Student: The target is intraflagellar transport protein 25 homolog: MRATDWCLSSAGAALVLATSSDEQHPAENVVDGSSETFWTTTGMFPQEFIIGFPKCVKISKVAIQSYLVRTLRIERSVSEDPVGFEECIEKDLEHTEGQLQKEEFPLPEFQATYLRFIIKSAFDHFVSVHRVMAEGTAENA

The starting minibinder is: NNMSIPELMIELMEIARKLVRLAEQGKLSLEEAEEAKEEAKEAYRGTGLEDLVEKLFEIVEAVVAAN

Predicted starting complex, target first:
Amino acid sequence: MRATDWCLSSAGAALVLATSSDEQHPAENVVDGSSETFWTTTGMFPQEFIIGFPKCVKISKVAIQSYLVRTLRIERSVSEDPVGFEECIEKDLEHTEGQLQKEEFPLPEFQATYLRFIIKSAFDHFVSVHRVMAEGTAENA
Amino acid sequence: NNMSIPELMIELMEIARKLVRLAEQGKLSLEEAEEAKEEAKEAYRGTGLEDLVEKLFEIVEAVVAAN
């Protein structure tokens, strides 16, 4: 069965909010499907970004490619607006110097119109996020 | 240079991390931080990471000032 990554701008995902911006490394880079582009933040933690979908989608796996992220919280909303978020998972990521963090989180299937990624803490004063993925079967496949 | 952008970014971030640790220990002067910044600007010229050099060294210098 085909799996769809809903966190691609080519699939209609949009970056709704980011608490930090950088003209050369904007948060939109996390939905372009490339690990070669990234969003970075050097502000105080927590920092977050919200991805909106063009419709309510079903998700069963979330993944992230990042560097120096320590505590990651992922929330979802099914509201028309980016409000009413509920926790999906909160986890401390592993860090190995010199290696991107490539973390996958299989989750019980849930619906979302928005996903919120909260970097609660980092291994240092800055992080990068290269890509996020939200995989699921299409509702109307 | 055969290094990918993520590899270069990681290298730069690890340089900045080392300097932050020294600054937190009171072992890095502002002059030393500025010298390291200029070295990084030259080393990463043409990579597309020039803004990241500036951004990371703002943090290094802020930590120096706080310690």

Tutor: All structures and binding effects here are model predictions, and experiments might show otherwise.

Student: The first variant has I to P at position 5 and M to F at position 13, in the binder's first helix. I5's backbone hydrogen-bonds to target E36, and M13 rests against target F126.

Tutor: This is a predicted gain, and becomes the working design. P5 only grazes the target, while F13 reaches target Y67, L68, F126, V127 and S128. Its ring probably fills this partly aromatic patch better, though the replacements share the credit.

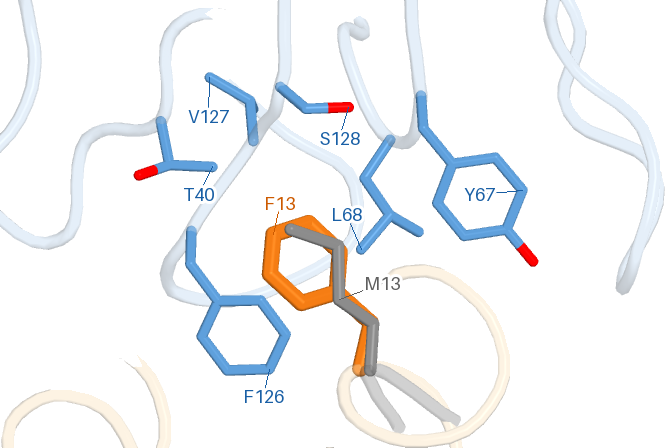
M to F at position 13, old side chain gray and new orange, with target Y67, L68 and F126 in blue. The close-ups each come from a single predicted structure, whose polar contacts are dashed; a bond that most other predictions lack is treated as absent in the text.

Student: What about I to V at position 10 with F to Q at position 13? I10 touches target Y67, G98 and L100, beside F13's patch.

Tutor: The predicted loss is large, and the binder has no reliable placement. Shrinking one hydrophobic side chain and making its neighbor polar may undermine the central contact.

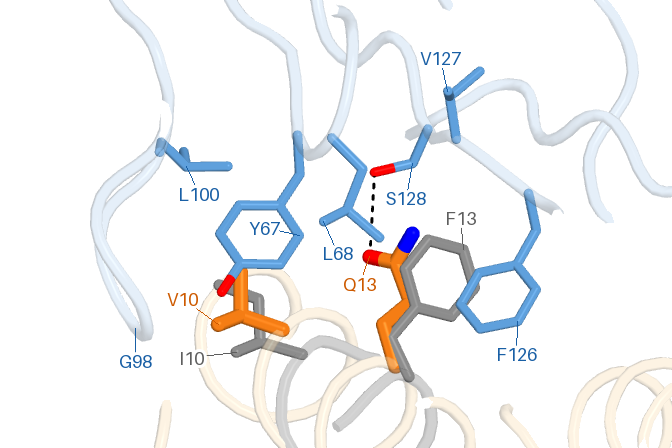
I to V at position 10 and F to Q at position 13, near target Y67 and F126.

Student: Suppose F to Q at position 13 comes with L to F at position 52, where the third helix meets target T40?

Tutor: Again, a large predicted loss. Q13 hydrogen-bonds to target S128 but leaves V127, and F52 stays against T40. A polar bond seems a poor substitute for the ring, although F52 may also contribute.

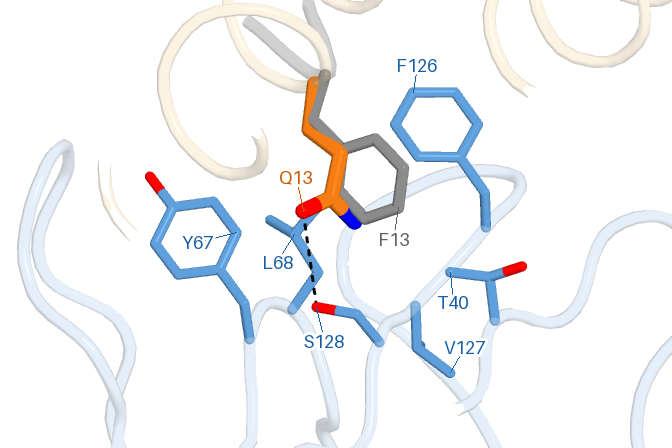
F to Q at position 13, with target Y67, F126 and S128.

Student: And L to F at position 52 with S to R at position 4, a loop residue brushing target E36?

Tutor: That brings a large predicted loss. R4 finds no lasting partner, F52 trades target T40 for H25 and F38, and binder G48, E50 and D51 lose their hydrogen bonds to target Q24. The bulkier ring may displace that stretch.

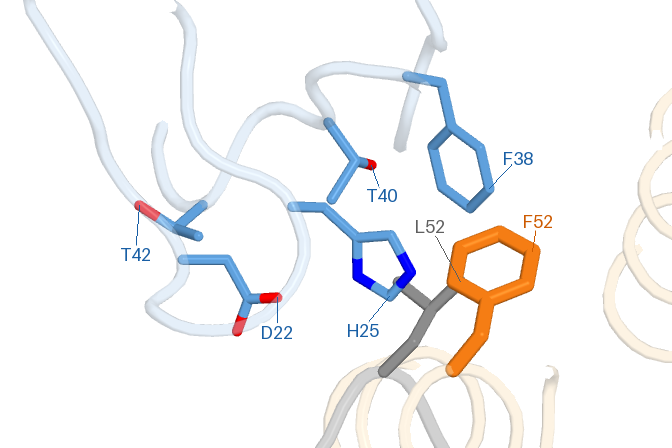
L to F at position 52, with target H25, F38 and T40.

Student: Next is A to M at position 16 with L to Y at position 49. A16 touches target F126, and loop residue L49 lies against target F38.

Tutor: The pair gives a predicted loss. M16 keeps F126 and Y49 adds target H25, but binder V20 leaves target H125 and binder E50 releases Q24. Extra bulk perhaps shifts the fit.

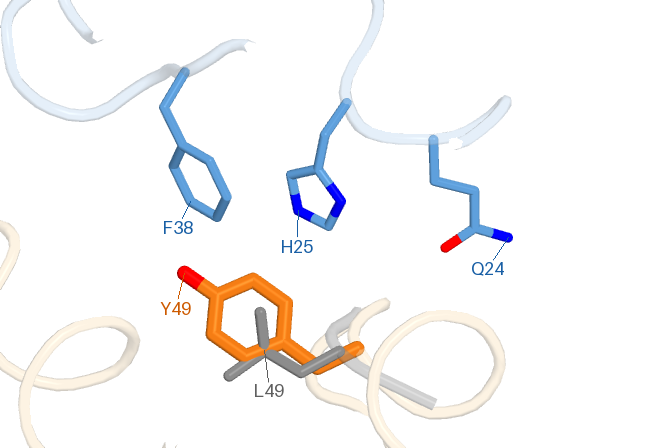
L to Y at position 49, with target Q24, H25 and F38.

Student: How about L to F at position 52 with K to E at position 55? Besides L52's contact with target T40, K55 bonds to target S21's backbone and forms a salt bridge with D22.

Tutor: Expect a large loss. E55 puts negative charge beside target D22, probably causing repulsion. F52 spreads across H25, F38 and T40, and once more accompanies broken bonds to Q24.

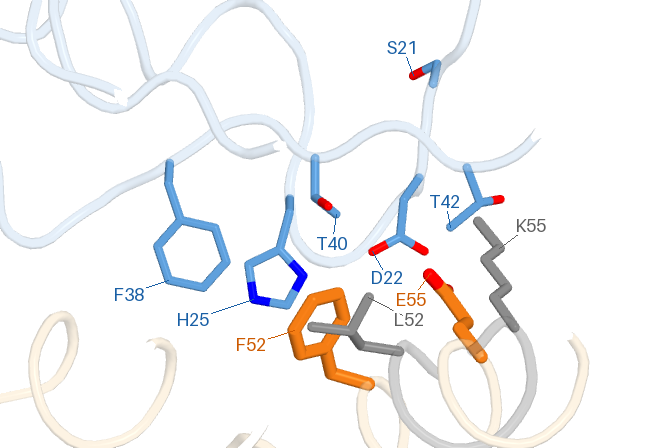
L to F at position 52 and K to E at position 55, near target D22 and F38.

Student: Take F to Q at position 13 with R to I at position 17. Beside F13's patch, R17 touches target L68 and F126, hydrogen-bonds to H95 and salt-bridges D124.

Tutor: A large loss is predicted, with no trustworthy binding arrangement. Removing both the ring and the charged anchor plausibly leaves too little to position the helix.

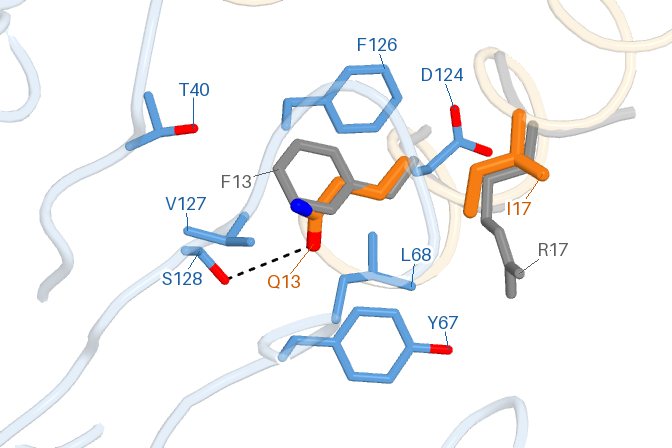
F to Q at position 13 and R to I at position 17, near target D124 and F126.

Student: What of F to W at position 13, in that same patch, with V to A at position 63, which skims target H125?

Tutor: They produce a large predicted loss. A63 loses touch with the target. W13 keeps the patch and hydrogen-bonds to target D124, but binder A16 and R17 come away from F126, suggesting the larger ring crowds its neighbors.

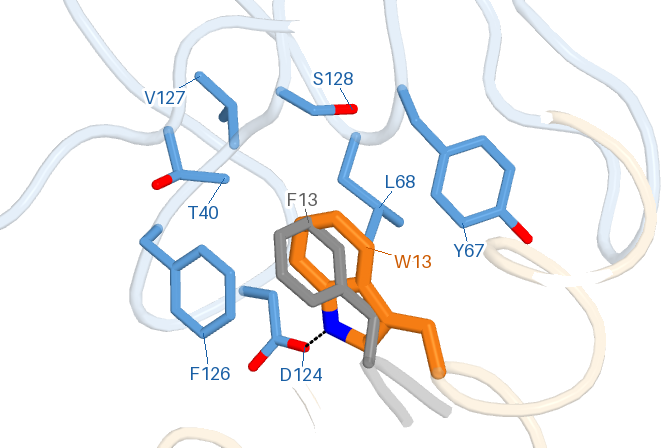
F to W at position 13, with target Y67, D124 and F126.

Student: Now E to G at position 14 and E to K at position 50. E14 hydrogen-bonds to target Y67 near the like-charged E97, and E50 hydrogen-bonds to target Q24.

Tutor: The result is a predicted loss. K50 holds Q24 through its backbone, but G14 has no stable contact. Losing the Y67 bond, plus glycine's tendency to loosen helices, may outweigh any relief from repulsion.

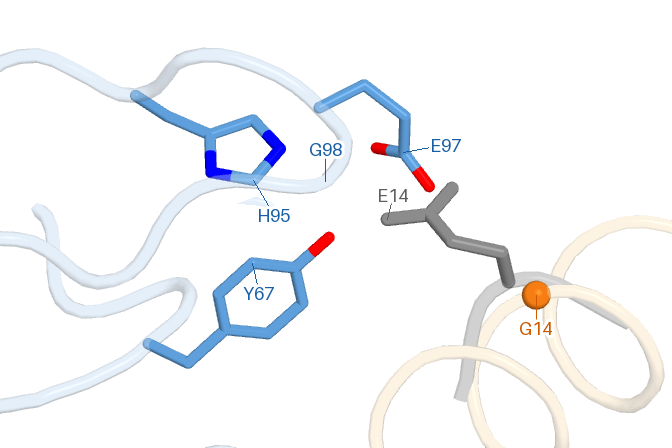
E to G at position 14, with target Y67 and E97.

Student: And E to Q at position 14 with R to M at position 17, the residues bonded to target Y67, H95 and D124?

Tutor: Here the predicted loss is large. Q14 makes only glancing contact. M17 still lies against target L68, D124 and F126, but without the hydrogen bond or salt bridge, so hydrophobic contact alone seems insufficient.

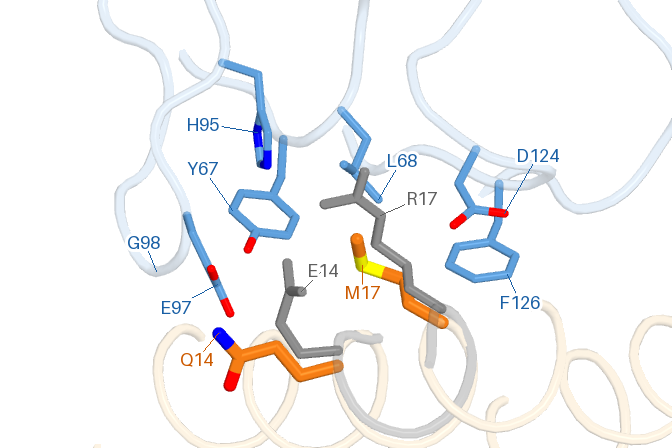
E to Q at position 14 and R to M at position 17, near target Y67, H95 and D124.

Student: Consider N to S at position 1 and D to K at position 51. N1 has no regular partner, while D51 sits near target D22 and bonds to Q24 through its backbone.

Tutor: This variant earns a predicted gain and becomes the working design. S1 stays free, while K51 keeps the Q24 bond and forms a salt bridge with target E23. Turning repulsion into attraction at this acidic loop is the likely reason, though neither replacement appears alone.

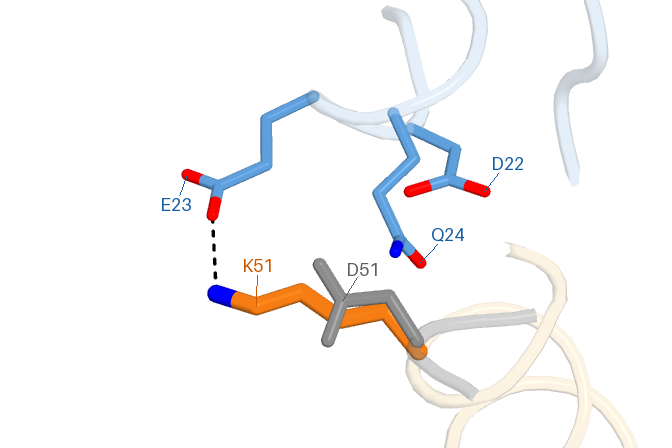
D to K at position 51, with target D22, E23 and Q24.

Student: What about P to T at position 6 with K to E at position 27? P6 rests on target E36, F38 and H130, and loop residue K27 is off the interface.

Tutor: The prediction is essentially unchanged, so the working design stays. E27 remains uninvolved. T6 hydrogen-bonds to target S35 and E36 but leaves F38, and binder I10 loses target L100, so the changes may cancel.

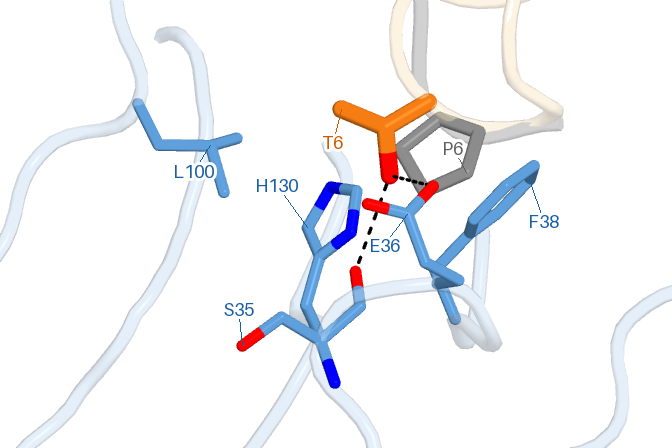
P to T at position 6, with target S35, E36 and F38.

Student: Then M to L at position 9 and R to K at position 45? M9 spans target F38, T40, S128 and H130, while R45 has no consistent partner.

Tutor: Neither gain nor loss is predicted, and neither replacement is kept. K45 is also free, and L9 retains F38 and T40, which may be the contacts that matter most there.

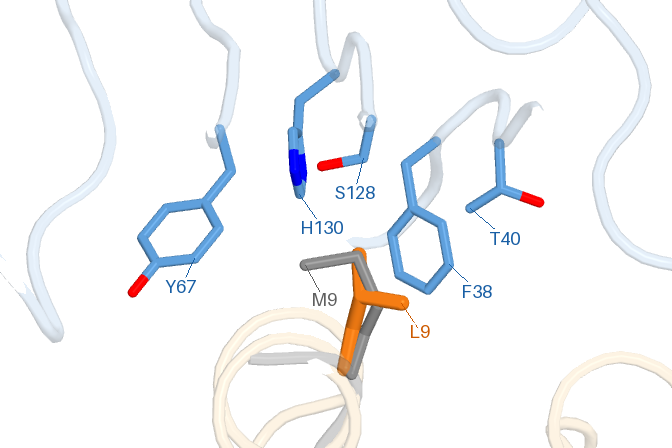
M to L at position 9, with target F38, T40 and H130.

Student: How do V to A at position 20 and I to L at position 59 fare? Both old residues touch target H125, and I59 also meets T42.

Tutor: They come out as a predicted loss. A20 falls out of contact, and L59 keeps T42 but exchanges H125 for F126. Uncovering H125 is a plausible cause.

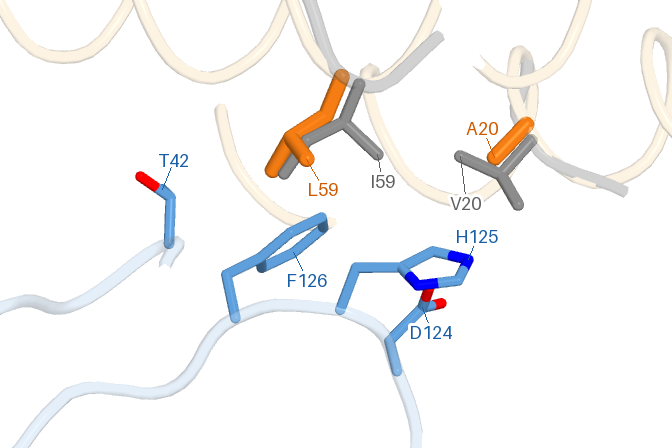
V to A at position 20 and I to L at position 59, around target H125.

Student: Take P to Q at position 6, beside target E36, F38 and H130, with R to Y at position 17, the partner of target H95 and D124.

Tutor: That means a large predicted loss. Q6 hydrogen-bonds to target S35 and E36. Y17 touches L68, F123 and D124 but forms neither of arginine's bonds. Since position 6 tolerated polar threonine, the missing arginine is the likelier cause.

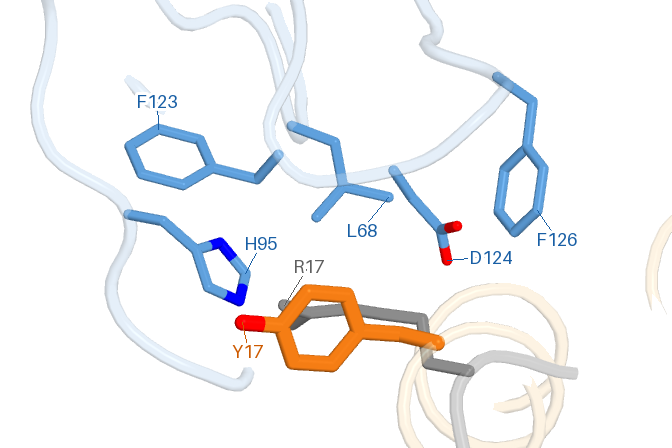
R to Y at position 17, with target H95, F123 and D124.

Student: And A to L at position 16, against target F126, with I to A at position 59, against target T42 and H125?

Tutor: The model predicts a large loss. L16 keeps F126, but A59 scarcely reaches H125, and binder G48 and E50 release target Q24. Crowding at one position and a gap at the other could both contribute.

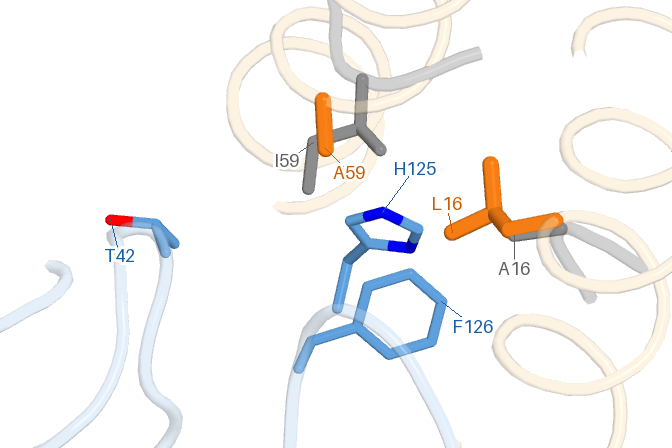
A to L at position 16 and I to A at position 59, near target T42, H125 and F126.

Student: What about L to F at position 49 and E to Y at position 50? L49 now lightly brushes target Q24, H25 and F38, and E50 hydrogen-bonds to Q24.

Tutor: A large predicted loss follows. F49 settles against H25 and F38, but Y50 has no lasting contact, and binder G48 also releases Q24. Aromatic contact apparently cannot replace those bonds.

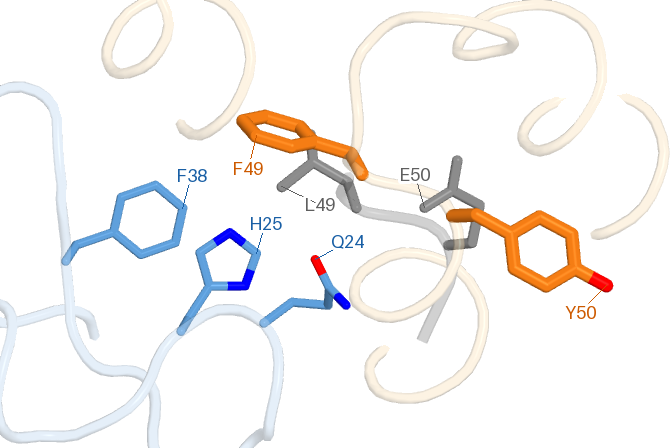
L to F at position 49 and E to Y at position 50, near target Q24, H25 and F38.

Student: Suppose P to W at position 5 comes with I to D at position 10? P5 grazes target E36 and F38, and I10 lies against target Y67, G98 and L100.

Tutor: The predicted loss is large, and the binder's placement becomes uncertain. Burying a charge in I10's nonpolar site is probably costly, and W5 may add crowding.

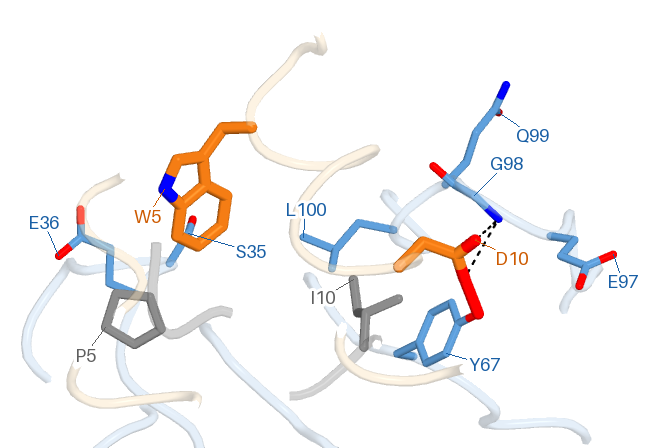
P to W at position 5 and I to D at position 10, near target E36, Y67 and L100.

Student: Which design is best overall?

Tutor: The working design, carrying S1, P5, F13 and K51, shows a large predicted gain over the start, with a confidently modelled interface. Its sequence is: SNMSPPELMIELFEIARKLVRLAEQGKLSLEEAEEAKEEAKEAYRGTGLEKLVEKLFEIVEAVVAAN

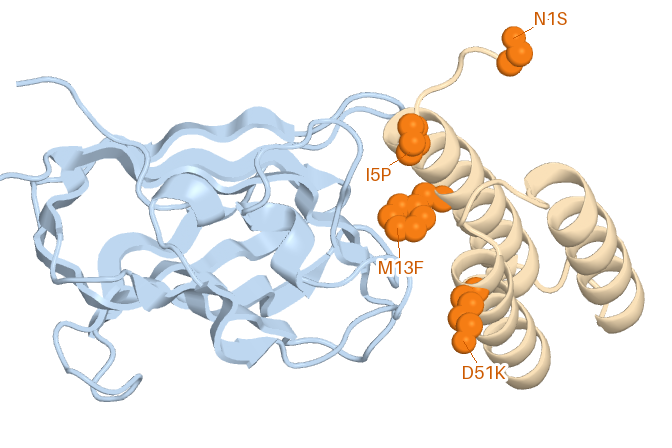
The final complex, target pale blue and binder pale orange, with side chains that differ from the start as orange spheres.

Student: So what does this target want from a binder?

Tutor: With the caution that replacements came in pairs, the predictions favor a hydrophobic center: binder F13 against target Y67, L68 and F126, supported by I10, methionine or leucine at position 9, and a small A16. Binder V20 and I59 cover target H125.

Around that center, they favor specific polar partners: binder R17 for target H95 and D124, E14 for Y67, G48 and E50 for Q24, and lysines at positions 51 and 55 facing the acidic D22 and E23.

They disfavor glutamine or tryptophan at position 13, aspartate at position 10, uncharged residues at position 17, aromatic rings at positions 49 and 52, and negative charge facing that acidic loop.